# Design review: a minibinder against Craniofacial development protein 2-like

The target is Craniofacial development protein 2-like, from Eumetazoa.

Target sequence: MNTRCTYLIVMGDFNAKVGCRKDNEALVGPFGGERNERRERLAAIAESRRLFVGNSFFKKRHGQRWTWISPNGETKNEIDYILCSHRRILKDVGVVGKAFTTGSDHRLVRAKIAIDAKVEK

Starting binder: MKIKIKSIKEDEDKEDEEKIIYILGKGKIIIKYDSVKVISEDGNNFSILFKSKKGRLILIEITVN

Co-folded model of the target and the binder:
């Protein structure tokens, strides 16, 4: 049979501002906004499950990075992340629209994934 | 190219489902969400919308080369 991988994608509101890569972290990318101490939980999850924090691998302006807005509209944080087991298939992660079409104060997060048929040759 | 989506409930609570996207001949993607809807399917390009029980939305765009 084939040698196909199982690709794991985990999404969640981690209530953590991961920020940029810290020290020698391989699973957190070089891009991000403000970092807070709660990020250590997310980094631990990423490390233990070997999941890349997808958002952090793609450069975005602040206005295209935040995923949550406070009720008064004055605070905007990136706290929703897409984690992925395979960095190579992940081509982009970002926000693509208003967060409240479903009554949510969170924005729509989009991941672009490419599966390469050459893996099976 | 064909994609199939399968829901697997982890317990009797309908809100704890795994959504498995089968990319025949290429592998599978496992996502835990309350609901899923295929938005578009155009040859090798797929757009899939996932919604959690808290109302979080994620859009997965898959290209198979």
């Amino acid at each position: 049979m084939n040698t196909r991988c199982t690709y794991l994608i985990v999404m969640g509101d981690f209530n953590a501002k991961v920020g940029c890569r810290k020290d020698n972290e391989a699973l957190v990318g070089p891009f991000g906004g403000e970092r807070n101490e709660r990020r250590e939980r997310l980094a631990a999850i990423a490390e233990s499950r070997r999941l890349f924090v997808g958002n952090s691998f793609f450069k975005k302006r602040h206005g295209q990075r935040w995923t949550w807005i406070s009720p008064n509209g004055e605070t905007k944080n990136e706290i929703d992340y897409i984690l992925c087991s395979h960095r190579r298939i992940l081509k982009d992660v970002g926000v693509v629209g208003k967060a409240f079409t479903t009554g949510s104060d969170h924005r729509l997060v989009r991941a672009k994934i490419a599966i390469d048929a050459k893996v099976e040759k | 190219m064909k994609i199939k989506i399968k829901s697997i409930k982890e317990d009797e609570d309908k809100e704890d489902e795994e959504k498995i996207i089968y990319i025949l001949g290429k592998g599978k993607i496992i996502i835990k969400y309350d609901s899923v809807k295929v938005i578009s399917e155009d040859g090798n390009n797929f757009s899939i919308l996932f919604k959690s029980k808290k109302g979080r939305l994620i859009l997965i765009e898959i290209t198979v080369n």

Every structure and every change in binding here is a prediction, not a measurement.

## Binder strands 3 and 6 and their surroundings

Predicted outcome of the binder mutations p.Lys26Arg + p.Lys28Phe + p.Arg56Glu: the complex is about as stable as with the starting design, which remains the baseline. Binder Glu56 trades a salt bridge to target Asp13 for a hydrogen bond to its backbone, and sits near like charges. The pose shifts and binder Phe28 disengages, but new contacts with target Ser104 and Leu108 may compensate.

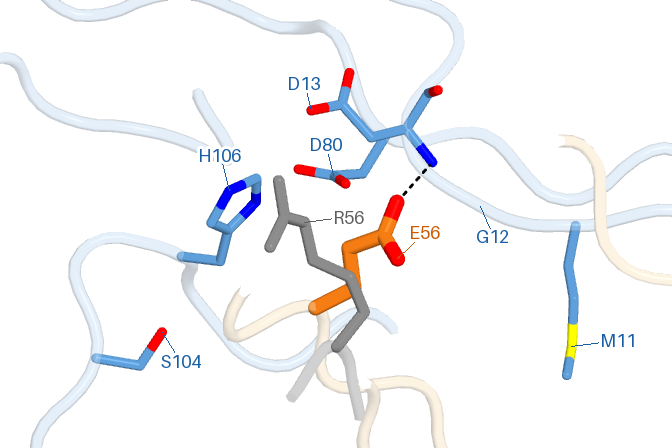
p.Arg56Glu, with the old side chain gray, the new one orange, and target residues including Asp13, Asp80 and His106 blue. The close-ups each come from a single predicted structure, whose polar contacts are dashed; the text goes by what most predictions agree on, which may be fewer bonds.

If we introduce p.Lys28Phe + p.Leu59Gln, we expect steady binding. Binder position 28 again disengages as the pose shifts. Binder Gln59 keeps leucine's backbone hydrogen bonds to target Val109 and Ala111 and still lies against Leu108 and Arg110, suggesting that this site accepts some polarity.

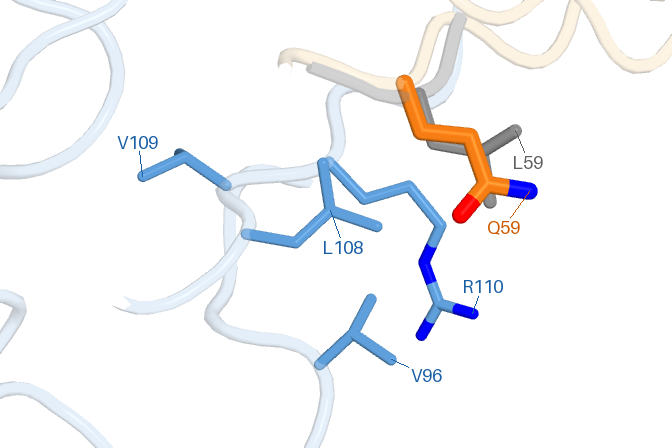
p.Leu59Gln beside target Leu108, Val109 and Arg110.

Predicted effect on affinity of p.Lys28Asn + p.Leu59Phe + p.Ile60Leu: detrimental. Binder Phe59 retains leucine's partners, and Leu60 sits more firmly against target Ala111 and Ile113. However, binder Asn28 loses the backbone bond to target Cys5, and binder Leu57 leaves target Thr102. No single mutation can be blamed.

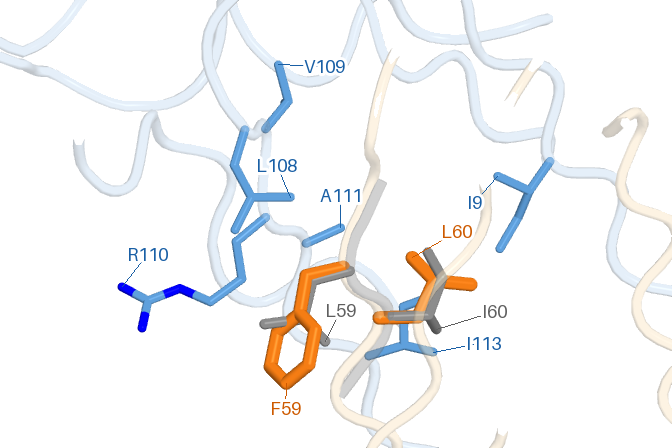
p.Leu59Phe + p.Ile60Leu with target Leu108, Arg110, Ala111 and Ile113.

Modelled binding after p.Ile30Tyr + p.Leu49Gln: essentially unchanged. On binder strand 3, Tyr30 covers target Thr6 and Leu8 as isoleucine does and preserves the backbone pairing. Binder position 49 gives up only a glancing contact with target Leu108.

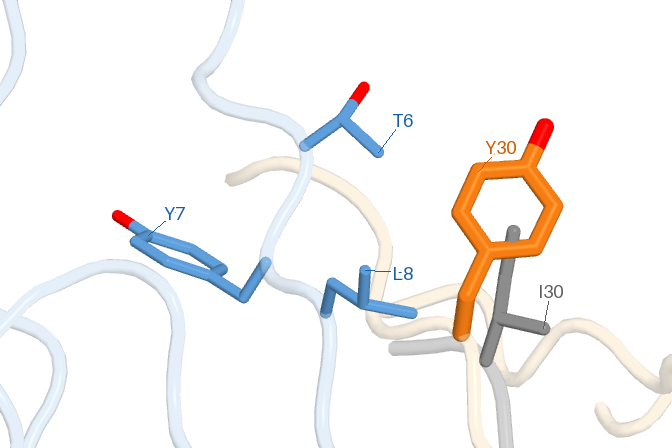
p.Ile30Tyr beside target Thr6, Tyr7 and Leu8.

The p.Gly25His + p.Leu57Ala + p.Ile58Leu variant is set against the baseline, and its computed binding is indistinguishable. Binder Leu58 preserves hydrophobic packing with target Met11 and Ile82, while the shorter binder Ala57 loses target Thr102. The pose shifts, and contacts from the binder's N-terminus replace some from its residues 28 and 29.

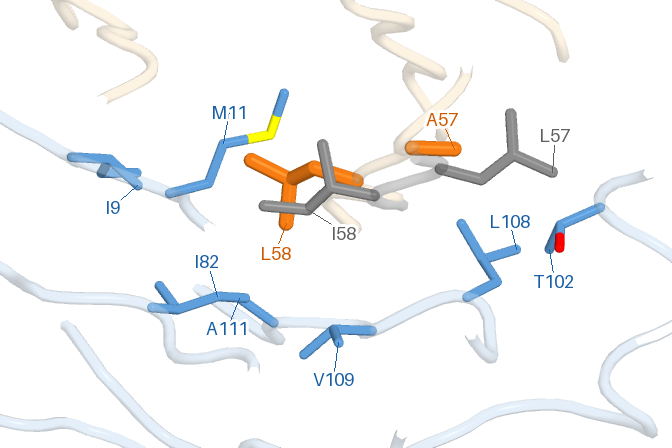
p.Leu57Ala + p.Ile58Leu with target Met11, Ile82 and Thr102.

## The loop around binder residue 26 and the paired strands

Predicted outcome of p.Leu24Pro + p.Lys26Arg + p.Lys32Asn: a more stable complex, and this variant becomes the baseline. Where binder Lys26 only grazes the target, Arg26 makes a backbone bond to target Cys5 and rests against Ile115 and Ala117. Binder Asn32 newly touches target Val10 and bonds to the Met11 backbone. Binder Pro24 has no lasting contact but may stiffen the loop; the contributions cannot be separated.

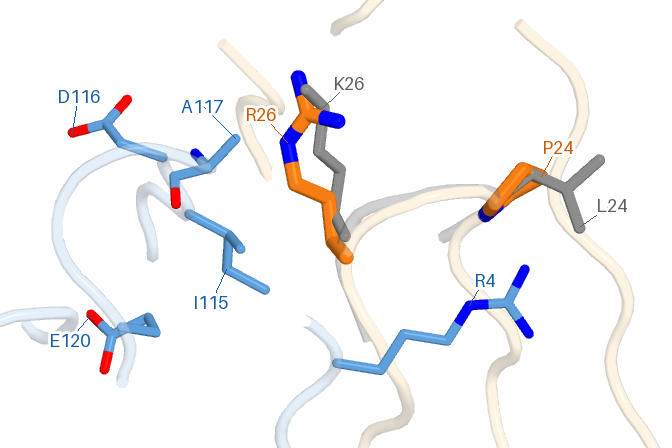
p.Leu24Pro + p.Lys26Arg with target Arg4, Ile115 and Ala117.

With p.Ile29Met + p.Arg56Lys + p.Leu59Phe, we expect looser binding. Binder Met29 loses the packing against target Tyr7, Ile9 and Ile115, and binder Lys56 loses the salt bridge to target Asp13. The shifted pose also releases binder Arg26. These losses seem to outweigh new contacts, including binder Phe59 against target Phe100.

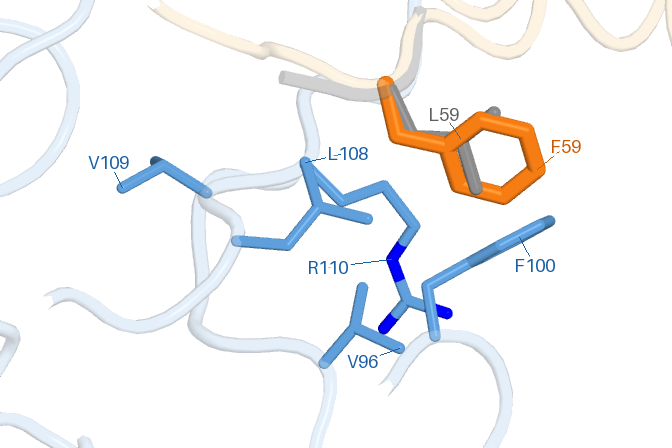
p.Leu59Phe with target Phe100, Leu108 and Arg110.

Effect on affinity of p.Ile30Val + p.Glu61Val: none expected. Binder Val30 loses target Thr6 but keeps Leu8, and binder Val61 still lies against target Arg110 and Lys112. Valine suits β-strands, and the surviving backbone bonds may explain the tolerance.

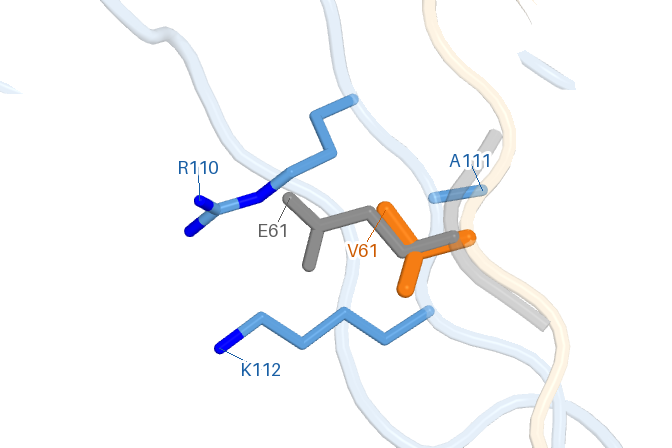
p.Glu61Val beside target Arg110, Ala111 and Lys112.

Predicted binding after p.Ile31Gln + p.Asn32Phe + p.Asn65His: about the same. Binder residues 26, 31 and 32 lose contacts, while His65 keeps the backbone bond to target Ile115. In the shifted pose, binder Met1 and Lys2 engage target Cys5, Tyr7 and Ile115, possibly making up the difference.

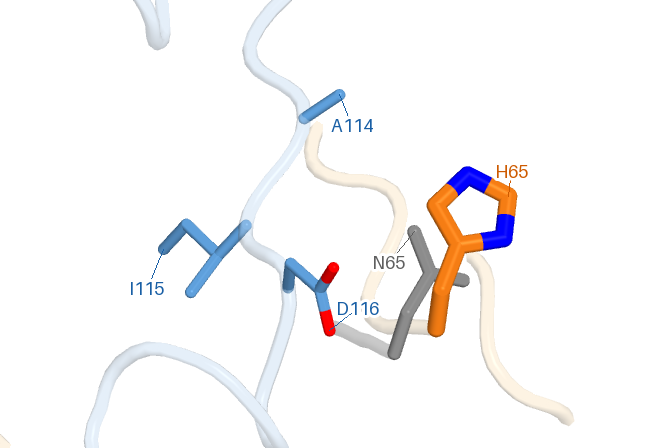
p.Asn65His beside target Ala114, Ile115 and Asp116.

Set against the baseline, p.Gly25Ala + p.Tyr33Gln + p.Leu59Val is indistinguishable in modelled binding. Binder Gln33 loses the aromatic ring's contact with target Met11, whereas binder Val59 retains leucine's partners. The pose moves again, with the binder's N-terminus taking over from its Arg26.

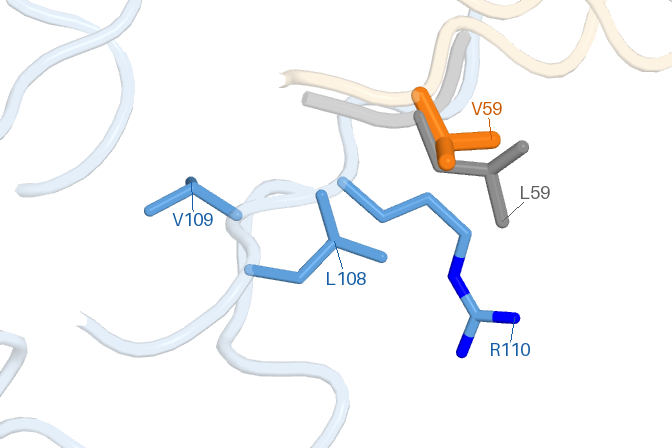
p.Leu59Val beside target Leu108, Val109 and Arg110.

Computed outcome of p.Ile58Ser + p.Ile60Trp + p.Asn65Leu: a less stable complex. Binder Ser58 gains a hydrogen bond to the target Val109 backbone but loses Ile82, and binder Leu65 forfeits a hydrogen bond to target Asp116. Binder Trp60 newly reaches target Ile9 and Ile113 as the pose shifts. A small polar residue and a bulky ring may fit this hydrophobic surface poorly.

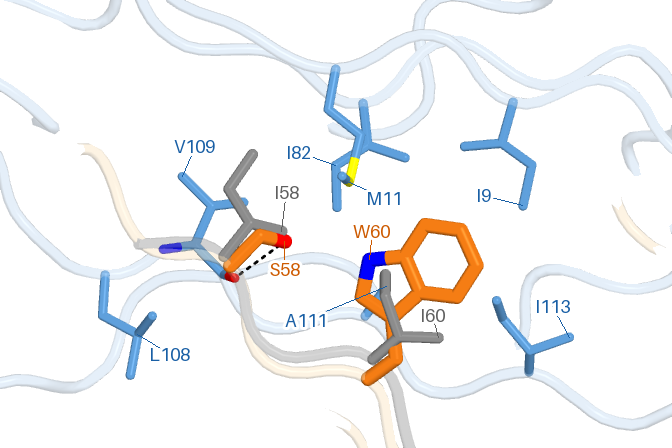
p.Ile58Ser + p.Ile60Trp with target Ile9, Met11, Ile82 and Ile113.

If we introduce p.Arg26Ile + p.Leu59Met + p.Glu61Val, predicted binding holds steady. Each mutated position keeps its backbone bonds, although binder Ile26 no longer reaches target Ile115. The charges at binder positions 26 and 61 appear dispensable here.

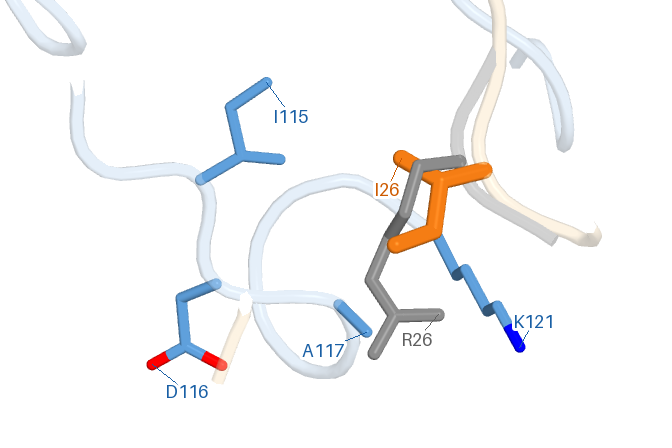
p.Arg26Ile near target Ile115, Asp116 and Ala117.

Expected effect on affinity of p.Leu49Phe + p.Leu59Ile: detrimental. Binder Phe49 has no lasting target contact and Ile59 keeps leucine's partners, so local contacts explain little. The pose shifts, costing binder Arg26 and Lys28 their backbone bonds to target Cys5, but similar movements are tolerated in other variants.

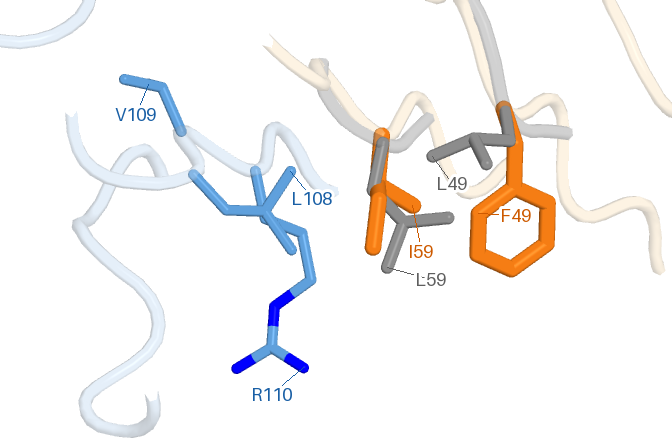
p.Leu49Phe + p.Leu59Ile with target Leu108, Val109 and Arg110.

Computed binding after p.Ile31Val + p.Asn65Asp: effectively unchanged. The smaller binder Val31 loses target Ile9 but keeps Met11. Binder Asp65 exchanges contact with target Asp116 for a backbone bond to Ala117, which may balance out.

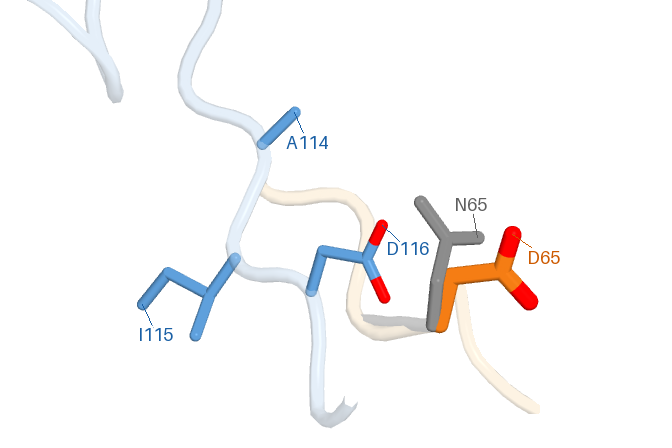
p.Asn65Asp beside target Ala114, Ile115 and Asp116.

## Binder strand 2, the loop and the contact strands

The p.Lys19Tyr + p.Tyr22Glu variant is set against the baseline, and its predicted binding is superior, so both mutations are carried forward. Neither strand 2 position holds a target contact before or after. Binder Asn32 even loses target Val10 and Met11, and binder Glu61 loses target Lys112. The contacts do not explain the gain.

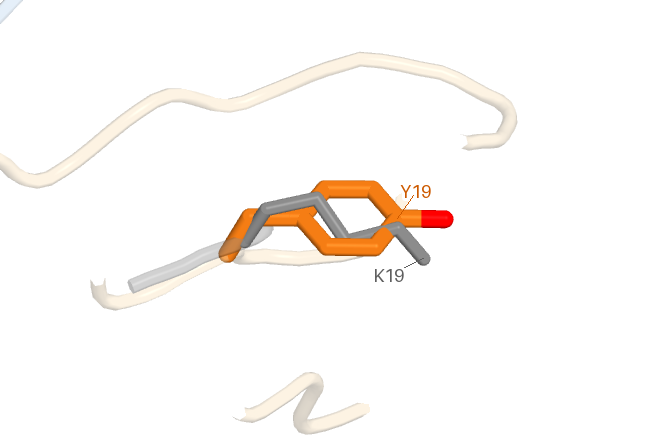
p.Lys19Tyr, with no target residue close enough to draw.

Modelled outcome of p.Gly25Pro + p.Ile58Phe: the complex is destabilized. Binder Phe58 extends beyond target Met11 and Ile82 to Gly12, Asp80 and Val109, yet binder Arg26 and Lys28 lose packing. Proline may distort the loop, or the ring may be too large for its site.

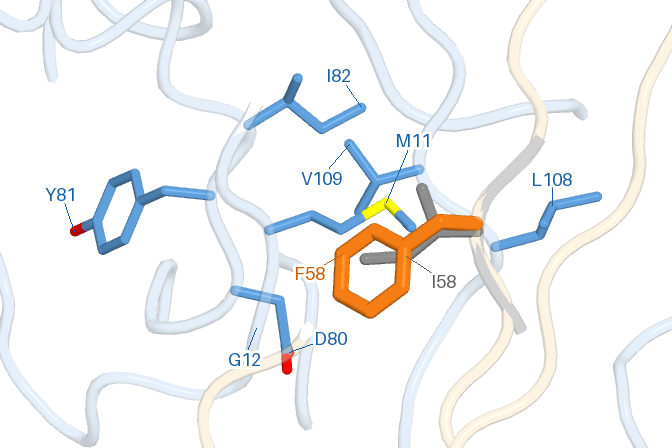
p.Ile58Phe with target Met11, Gly12, Asp80, Ile82 and Val109.

If we introduce p.Arg26Gln + p.Leu57Gly + p.Leu59Ile, we expect much looser binding. Binder Gln26 and Ile59 retain the existing contacts, and Gly57 gains a backbone bond to target Val109. Elsewhere, hydrogen bonds to target His106 and Asp116 disappear. Glycine's flexibility may weaken binder strand 6, a cost that contacts alone would not reveal.

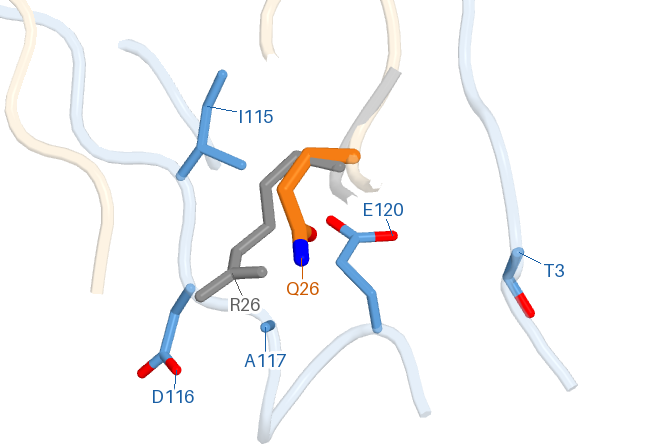
p.Arg26Gln near target Thr3, Ile115 and Ala117.

Predicted effect on affinity of p.Ile30Leu + p.Leu57Lys + p.Leu59Gly: strongly detrimental. Binder Leu30 and Lys57 keep their predecessors' contacts. Binder Gly59 retains the backbone bonds but has no side chain to lay against target Arg110, which also loses packing from binder Glu61. Glycine in this strand is again a plausible cause, though it is never tested alone.

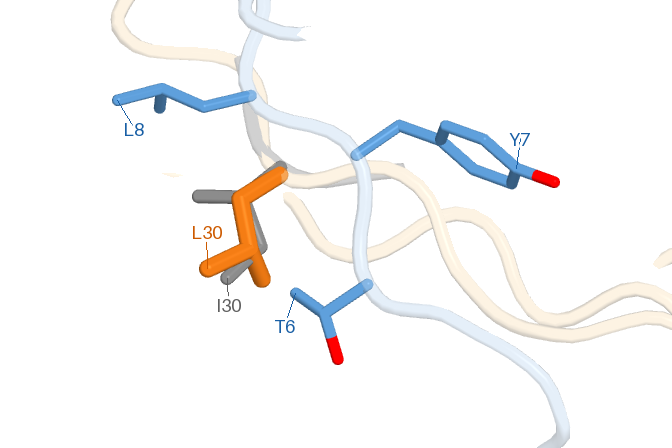
p.Ile30Leu beside target Thr6, Tyr7 and Leu8.

Predicted binding after p.Phe50Gln + p.Arg56Ile + p.Glu61Arg: improved, and this variant becomes the baseline. Binder Gln50 still touches target Met11, while binder positions 56 and 61 give up salt bridges to target Asp13 and Arg110, respectively. The pose shifts, with binder Met1 and Lys2 replacing Arg26 at target Cys5, Ile115 and Ala117. The gain may reflect the new overall fit, although N-terminal contacts also appear in unchanged and poorer variants.

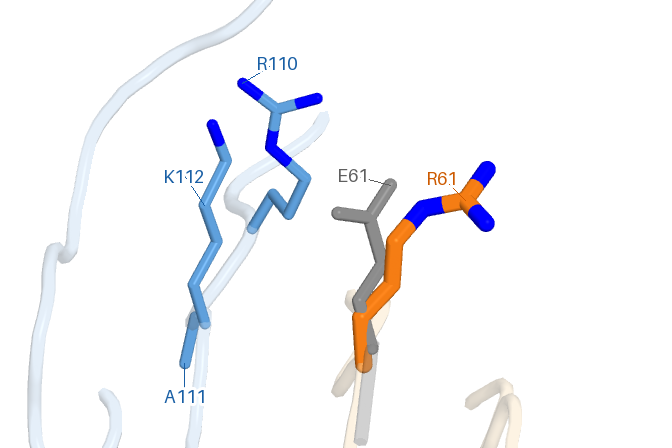
p.Glu61Arg beside target Arg110, Ala111 and Lys112.

## The whole interface

The best design carries p.Lys19Tyr + p.Tyr22Glu + p.Leu24Pro + p.Lys26Arg + p.Lys32Asn + p.Phe50Gln + p.Arg56Ile + p.Glu61Arg. Its predicted binding is far better than the starting design's, and its interface is modelled with confidence.

Final binder: MKIKIKSIKEDEDKEDEEYIIEIPGRGKIIINYDSVKVISEDGNNFSILQKSKKGILILIRITVN

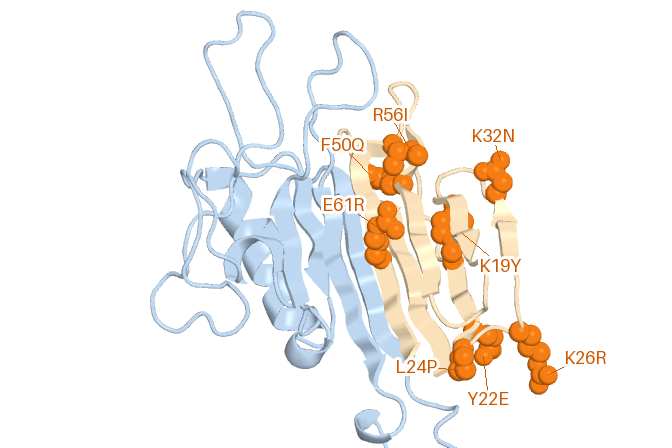
The final complex, with the target pale blue, the binder pale orange and side chains that differ from the start as orange spheres.

The predictions favor a binder that pairs its backbone with two target segments, Cys5 to Asp13 and Val109 to Ala117. In the final design, binder strand 1 takes over the first from strand 3 and the preceding loop, while strand 6 holds the second. Hydrophobic side chains accompany the pairing: binder Met1, Ile3, Ile5 and Ile8 cover a surface including target Tyr7, Ile9, Met11 and Phe14, and binder Ile58, Ile60 and Ile62 meet target Met11, Ile82 and Ile113.

Medium aliphatic side chains look safest at binder positions 58 and 60; variants with serine or phenylalanine at 58 fare worse, as do both that replace Ile60. At binder position 59, the predictions support leucine and tolerate glutamine, valine or methionine, whereas every variant with phenylalanine, isoleucine or glycine loses ground. The salt bridges from binder positions 56 and 61 appear optional, though the final design has one from binder Lys54 to target Asp105.

Because the mutations come in groups, these preferences are inferences. The strongest warning is against glycine in binder strand 6, which accompanies both of the largest predicted losses.